# Mutating a nanobody against a UPF0033 domain-containing protein

The target is a UPF0033 domain-containing protein from Bacillota.

Target sequence: MSKAYKLDVRGLSCPEPVIRVKKALETNKGGLTVLADSFVAAENIRRLVGTLGYQCKTDTNADDEFVLTITKEV

Starting nanobody, numbered sequentially along the chain: EVQLVESGGGLVQPGGSLTLSCAASGFTFSEYLFAWYRQAPGKKRELVAYISISGFPFYMKSVKGRFTISRDNAKNSVYLQMNSLRAEDTAVYYCAAAPPSSSAEYWGQGTLVTVSS

In silico complex, binder last:
């Protein structure tokens, strides 16, 4: 049981969050946990990973930031 | 010119309900993400809810179960149905719009919601 790779894209402007997620999935094909601080970034990431065949669960943490759990088995 | 115009704010008692509207113009409405934010006096502006292009809603924990975001592409409008209002919901509410895959965000001028006895 390996830990999911964690990626922090807070403070980045479009399209950088999506680029970072796509690159990280190339080396972490089983999935990622992504921290984002805008709804635009969160939705763009959800759409990207869906086109790549991943599931994405969107939650928030105590600071109302987006925590995206991306998993392959769908 | 891109415009977002909020309406529906007002004074309401705790436990009451309000419906906020955001009328949008100057862009292709159906291609945009929309969100509601709010800012209480002395606090940072905070996200309340957003709605995807396909109509999938997301809610912050503080409002989930009480607020409903929706969009009507035929009327170029976004709505926030607010139920079971509490004093801590008192804020200026802002409509925001963004196209997918863009850093551009557009904001309305806000509508004041006051929840008080």
């Amino acid at each position: 049981m390996s830990k999911a790779y964690k990626l922090d894209v807070r403070g980045l402007s479009c399209p950088e969050p999506v680029i970072r997620v796509k690159k990280a999935l190339e080396t972490n094909k089983g999935g990622l946990t992504v921290l984002a601080d805008s709804f635009v970034a969160a939705e763009n990431i959800r759409r990207l990973v869906g086109t790549l065949g991943y599931q994405c669960k969107t939650d928030t943490n105590a600071d109302d930031e987006f925590v995206l759990t991306i998993t392959k088995e769908v | 010119e891109v415009q977002l115009v909020e309406s529906g704010g007002g004074l309401v008692q705790p436990g009451g309900s309000l419906t906020l509207s955001c009328a949008a113009s100057g862009f292709t409405f159906s291609e945009y993400l929309f969100a509601w934010y709010r800012q209480a006096p002395g606090k940072k502006r905070e996200l309340v809810a957003y709605i995807s292009i396909s109509g999938f809603p997301f809610y912050m924990k503080s409002v989930k179960g009480r607020f409903t975001i929706s969009r009507d592409n035929a009327k170029n409008s976004v709505y926030l149905q607010m139920n079971s209002l509490r004093a801590e919901d008192t804020a200026v509410y802002y409509c925001a719009a963004a196209p997918p895959s863009s850093s551009a965000e557009y904001w309305g001028q806000g509508t004041l919601v006051t929840v008080s006895s």

Every structure and every effect on binding described here comes from computation rather than laboratory measurement.

## Round 1: What does S52K/S102R do to the starting binder?

Predicted binding is weaker. Binder S52, in CDR2, only grazes target E43 and R46, as S102, in CDR3, does target C14, V40 and N44. With long, positive side chains at both positions, the binder cannot be placed reliably, so its new contacts are unknown. The starting design remains the baseline, the best design so far, on which each round builds.

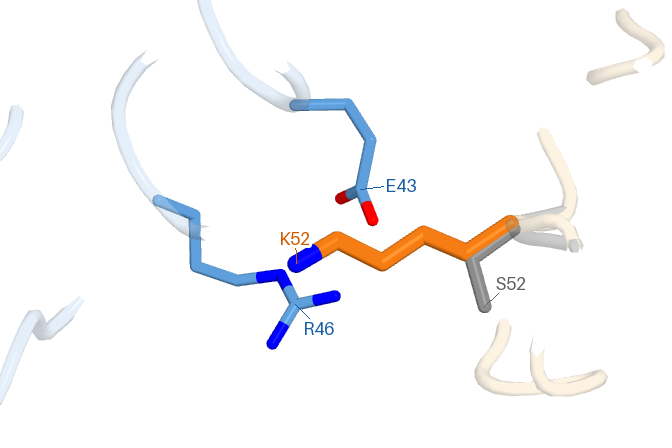
S52K, overlaid on the earlier pose near target E43 and R46, with the old side chain gray, the new one orange and target residues blue. Only one of the repeated predictions is pictured each time, with dashes for its possible hydrogen bonds; a bond that most other predictions lack is treated as absent in the text.

## Round 2: How does E105L fare in CDR3?

It is predicted to bind far better and becomes the baseline. The glutamate hardly meets target F39 and V40, whereas leucine rests against F39. A hydrocarbon side chain probably suits this nonpolar patch better than a charge does. Elsewhere, binder L47 also reaches F39 and binder S103 gains a hydrogen bond to the backbone of target C14, while binder Y50 loses its packing against target E43.

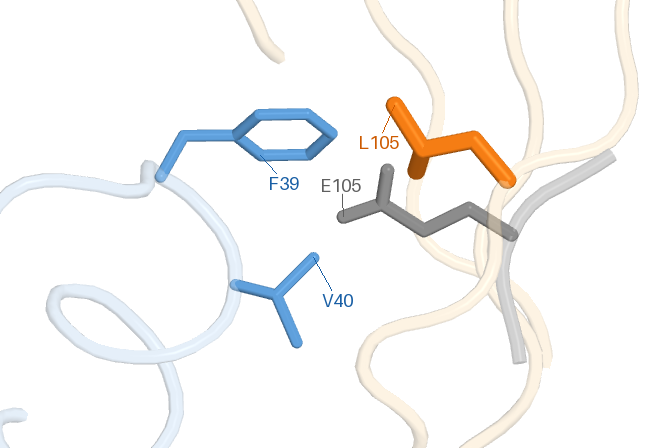
E105L with target F39 and V40.

## Round 3: What follows from F58G/S102K?

The pair comes out far behind in the prediction. Binder F58, in CDR2, covers target strand residues T58, D59, T60 and F66. Glycine keeps no lasting contact, and binder K61 loses its hydrogen bond to the T60 backbone. Binder K102, like the serine, merely brushes target C14 and V40. The missing ring is the likelier cause, though neither mutation is tested alone.

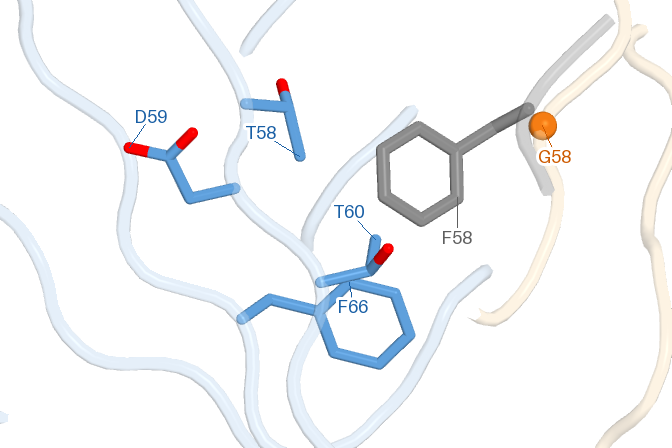
F58G with target T58, D59, T60 and F66.

## Round 4: What does S102L do by itself?

It is expected to reduce affinity, so serine stays. Both side chains only skim target C14 and V40, and the contacts do not explain the loss.

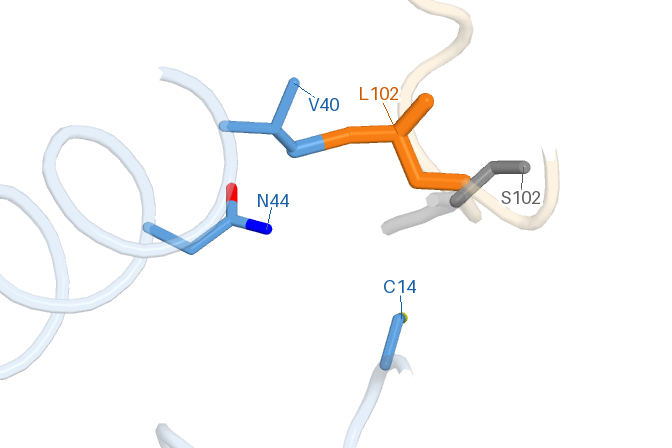
S102L with target C14, V40 and N44.

## Round 5: How do the larger side chains of L33F/F58W compare?

The variant is predicted to bind worse. In CDR1, F33 meets target F39, V40 and E43, as leucine does. Binder W58 hydrogen-bonds to the backbone of target T58 and lies against T58 and T60, but gives up D59 and F66.

Polar contacts appear elsewhere, including a salt bridge from binder K44 to target D63, while binder Y37 and L47 come off target F39. The new bonds may not repay the lost nonpolar packing. Neither mutation is kept.

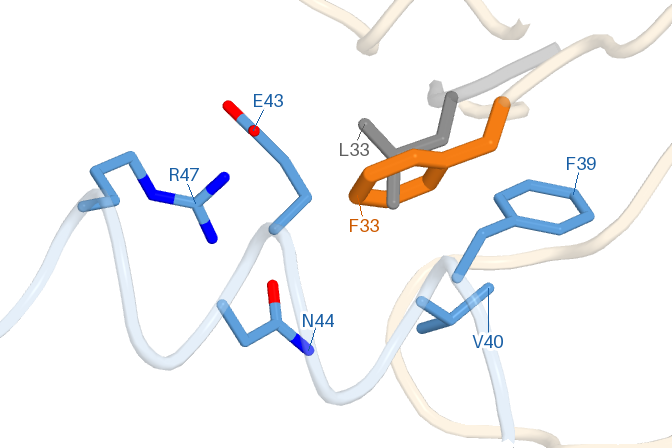
L33F with target F39, V40, E43, N44 and R47.

## Round 6: What happens with F58H/L105K?

Predicted binding is much weaker, and the baseline stands. The mutations replace the ring lying across target T58, D59, T60 and F66 and the leucine against target F39. The variant's placement is uncertain, but more polar side chains plausibly fit these patches poorly.

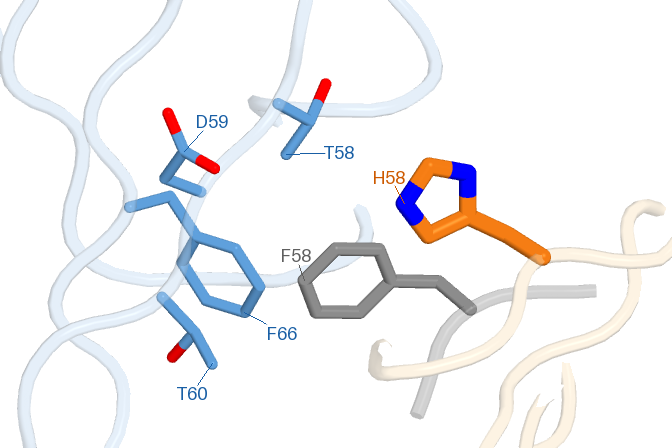
F58H with target T58, D59, T60 and F66.

## Round 7: Where does L33K/S102V land?

It lands far behind the baseline in the prediction. Binder L33 normally nestles against target F39, V40 and E43, while binder S102 is peripheral. No dependable structure emerges for the variant. Burying a lysine beside F39 and V40 could be costly even with E43 nearby, though valine may contribute too.

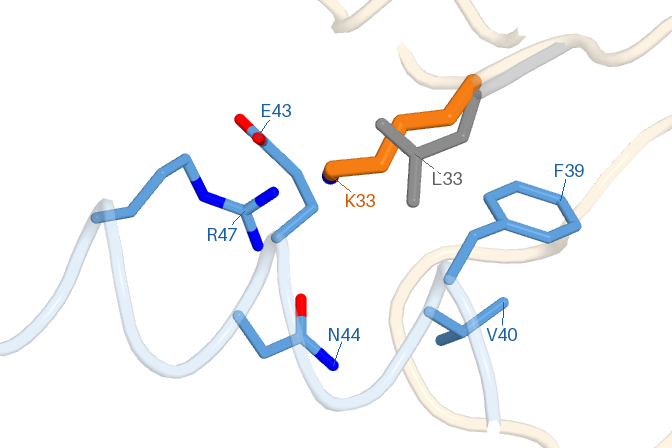
L33K, overlaid on the earlier pose, with target F39, V40, E43, N44 and R47.

## Round 8: What is the effect of S101R/L105Y?

This CDR3 pair is predicted to be very harmful and is dropped. Binder R101 presses on target C14, which serine only grazes, and binder Y105 still meets target F39. Binder Y50 regains target E43, but binder L33 loses target V40 and the S103 hydrogen bond to the C14 backbone disappears. The added bulk may shift the loop.

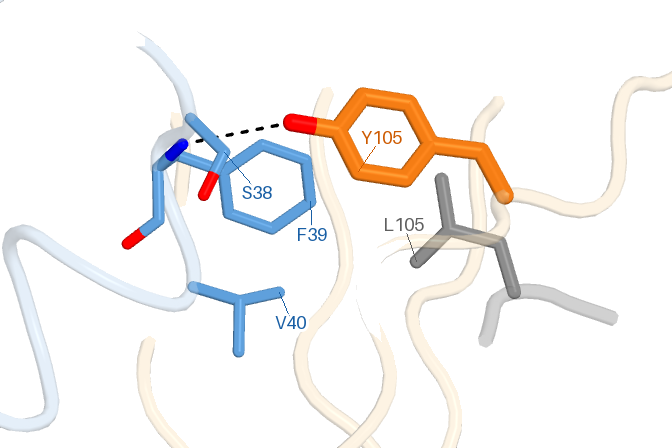
L105Y with target S38, F39 and V40.

## Round 9: How does the binder respond to I53R/S103D?

Predicted binding is stronger, and both mutations join the baseline. In CDR3, D103 keeps the hydrogen bond to the backbone of target C14 and now fits against S13 and C14. In CDR2, I53 has no stable contact, and its replacement brings a positive charge near target R47. That looks unfavorable, so the aspartate is the likelier source of the gain, although it is not isolated.

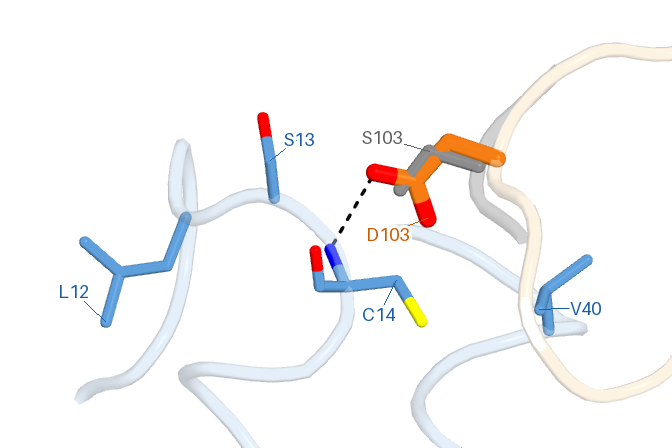
S103D with target L12, S13, C14 and V40.

## Round 10: What does S52G/S54D change in CDR2?

The pair is expected to enhance affinity and is carried forward. Binder S54 has no consistent partner, whereas D54 forms a salt bridge with target R46, despite lying near the negative E43. Binder G52 gives up most of serine's contact with E43. Glycine may make room for the salt bridge, but their contributions are not separated.

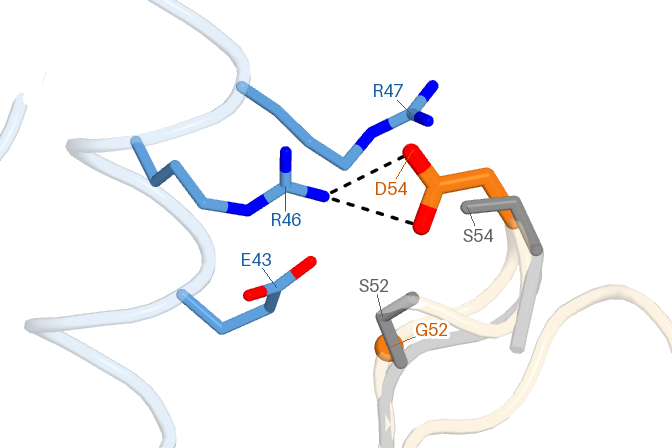
S52G/S54D with target E43, R46 and R47.

## Round 11: Does E31D make a difference?

It is predicted to be harmless but offers no clear gain, so E31 stays. Neither acidic side chain at this CDR1 position makes lasting contact with the target.

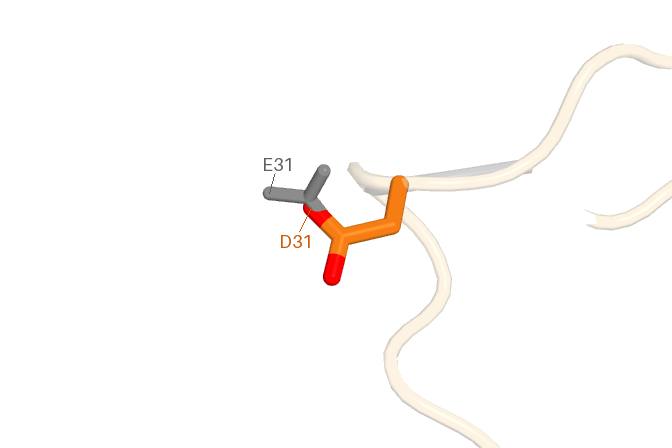
E31D, with no target residue near enough to draw.

## Round 12: What comes of L33F/D54Y?

The variant is predicted to bind far worse and is set aside. Binder L33 now contacts target V40 and E43, and phenylalanine adds F39 and N44. Binder Y54 leans on target R47, but the salt bridge to R46 is gone. Losing that charge pair may outweigh the extra packing, or the ring at position 33 may crowd the target helix.

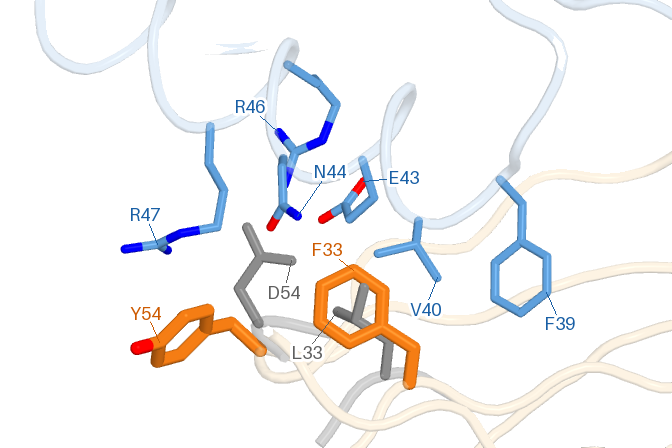
L33F/D54Y with target F39, V40, E43, N44, R46 and R47.

## Round 13: How does L33H/F56M compare with the baseline?

It comes out behind in the prediction. Binder H33 keeps target E43 and hydrogen-bonds to N44, but loses leucine's contact with V40. In CDR2, M56 lies along target R46 as phenylalanine does, and binder A98 gains contact with target F39. A polar ring may suit position 33 less well than leucine, though methionine could share the blame.

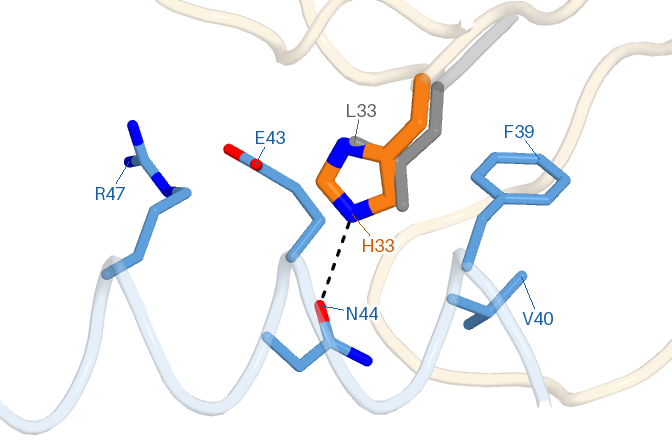
L33H with target F39, V40, E43, N44 and R47.

## Round 14: What do the ring swaps F56Y/F58H do?

Together they are predicted to be harmful, so both phenylalanines stay. Binder Y56 preserves the contact with target R46. Binder H58 holds only target T58, losing D59, T60 and F66, which suggests that the smaller, more polar ring covers the strands too poorly.

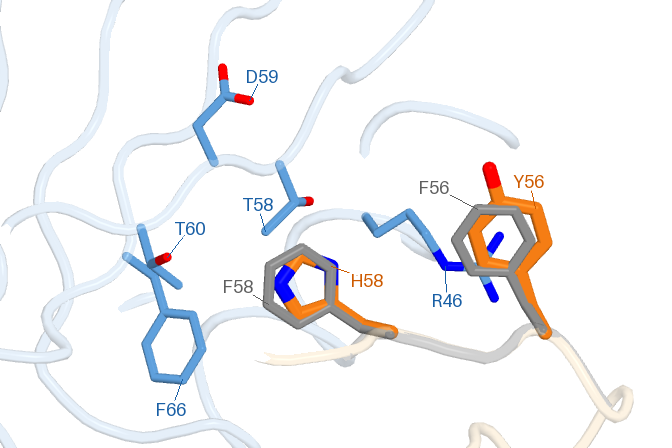
F56Y/F58H with target R46, T58, D59, T60 and F66.

## Round 15: What happens with R53L/P99L?

Predicted binding is about the same, and the baseline is unchanged. Binder L53 removes the positive charge near target R47 but only brushes E43 and R47. In CDR3, P99 has no stable contact and L99 just reaches target V40. Neither leucine finds much to rest against.

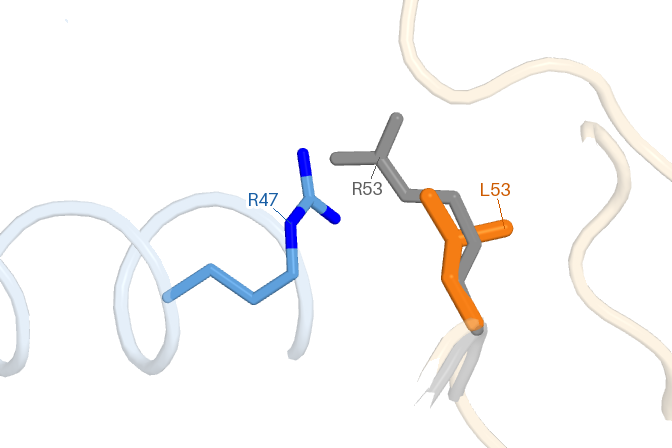
R53L with target R47.

## Round 16: How does F58I/S101M fare?

It is expected to reduce affinity and is not kept. Binder S101 only skims target C14, while M101 lies against V18 and N44 and bonds to N44 through its backbone. Binder M60 also gains target F66. Yet I58 retains only target T58 from phenylalanine's footprint, and that loss probably outweighs the additions.

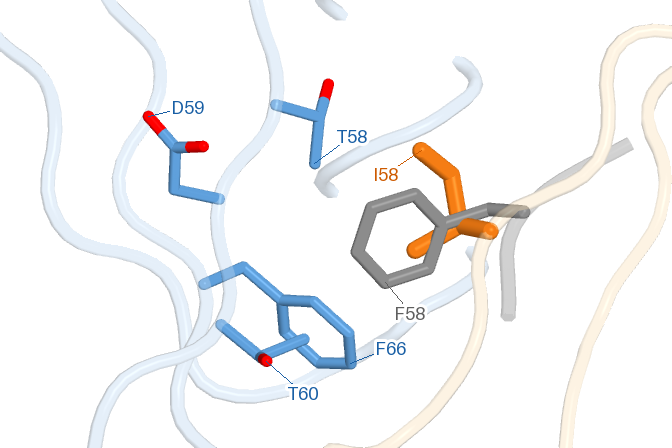
F58I with target T58, D59, T60 and F66.

## Round 17: What does G52V do alone?

Predicted binding is much weaker, so glycine stays. Valine makes fuller contact with target E43, but binder D54 loses its salt bridge to target R46, along with its closeness to E43, and binder F56 comes off R46 too. The branched side chain seems to push this stretch of CDR2 away from the helix, gaining a contact at its neighbors' expense.

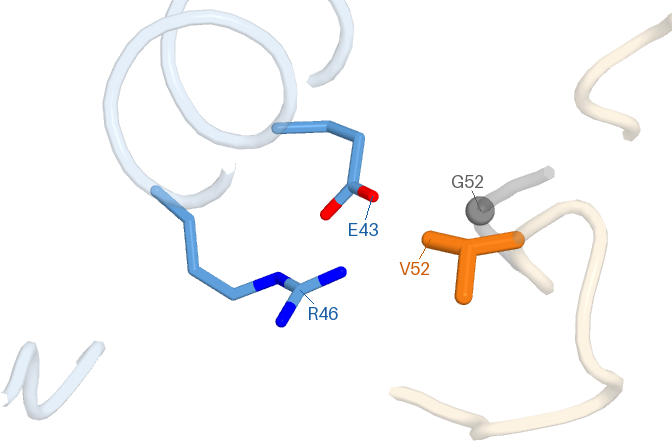
G52V with target E43 and R46.

## Round 18: What results from P57A/P99L?

The pair comes out ahead in the prediction and becomes the baseline. Neither proline holds a lasting target contact, nor does A57 in CDR2, and binder L99 only grazes target V40. Binder Y50 gains packing against target E43. Removing prolines might let the loops settle differently, but direct contacts explain little, and neither mutation is tested alone.

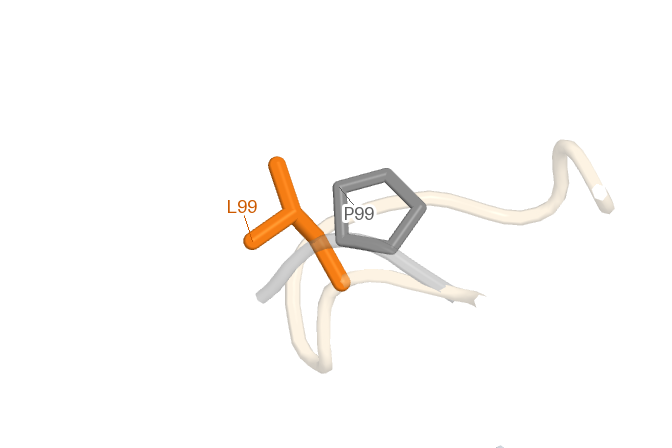
P99L, with no target residue near enough to draw.

## What this target wants from a binder

The best design carries S52G/I53R/S54D/P57A/P99L/S103D/E105L. It is predicted to bind far better than the start, with a confidently modelled interface.

Its sequence: EVQLVESGGGLVQPGGSLTLSCAASGFTFSEYLFAWYRQAPGKKRELVAYIGRDGFAFYMKSVKGRFTISRDNAKNSVYLQMNSLRAEDTAVYYCAAALPSSDALYWGQGTLVTVSS

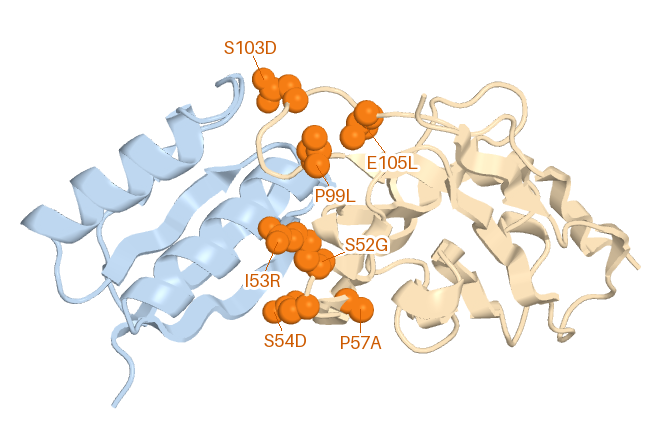
The whole final complex, with the target pale blue, the binder pale orange and side chains that differ from the start as orange spheres.

The predictions favor nonpolar cover for target F39, supplied by binder L33, A35, Y37, Y50 and L105. Leucine in place of glutamate at 105 is the clearest single gain. They also favor phenylalanine at binder position 58, spanning target T58, D59, T60 and F66, with framework residues L47, M60 and K61 alongside. Every replacement of binder L33, F58 or L105 falls behind, though always with a second mutation present.

Around target E43 and R46, the preferred binder offers a hydrogen bond from Y50, a salt bridge from D54, a ring at 56 and a compact glycine at 52. In CDR3, D103 bonds to the backbone of target C14, and the backbone of binder P100 bonds to target N44.

The predictions argue against bulk at binder positions 52 and 102 and, less directly, against larger side chains at 101, rings or positive charges at 33 and 105, and loss of the acid at 54. On this target, a new contact is unlikely to help if it costs the established packing or the salt bridge to R46.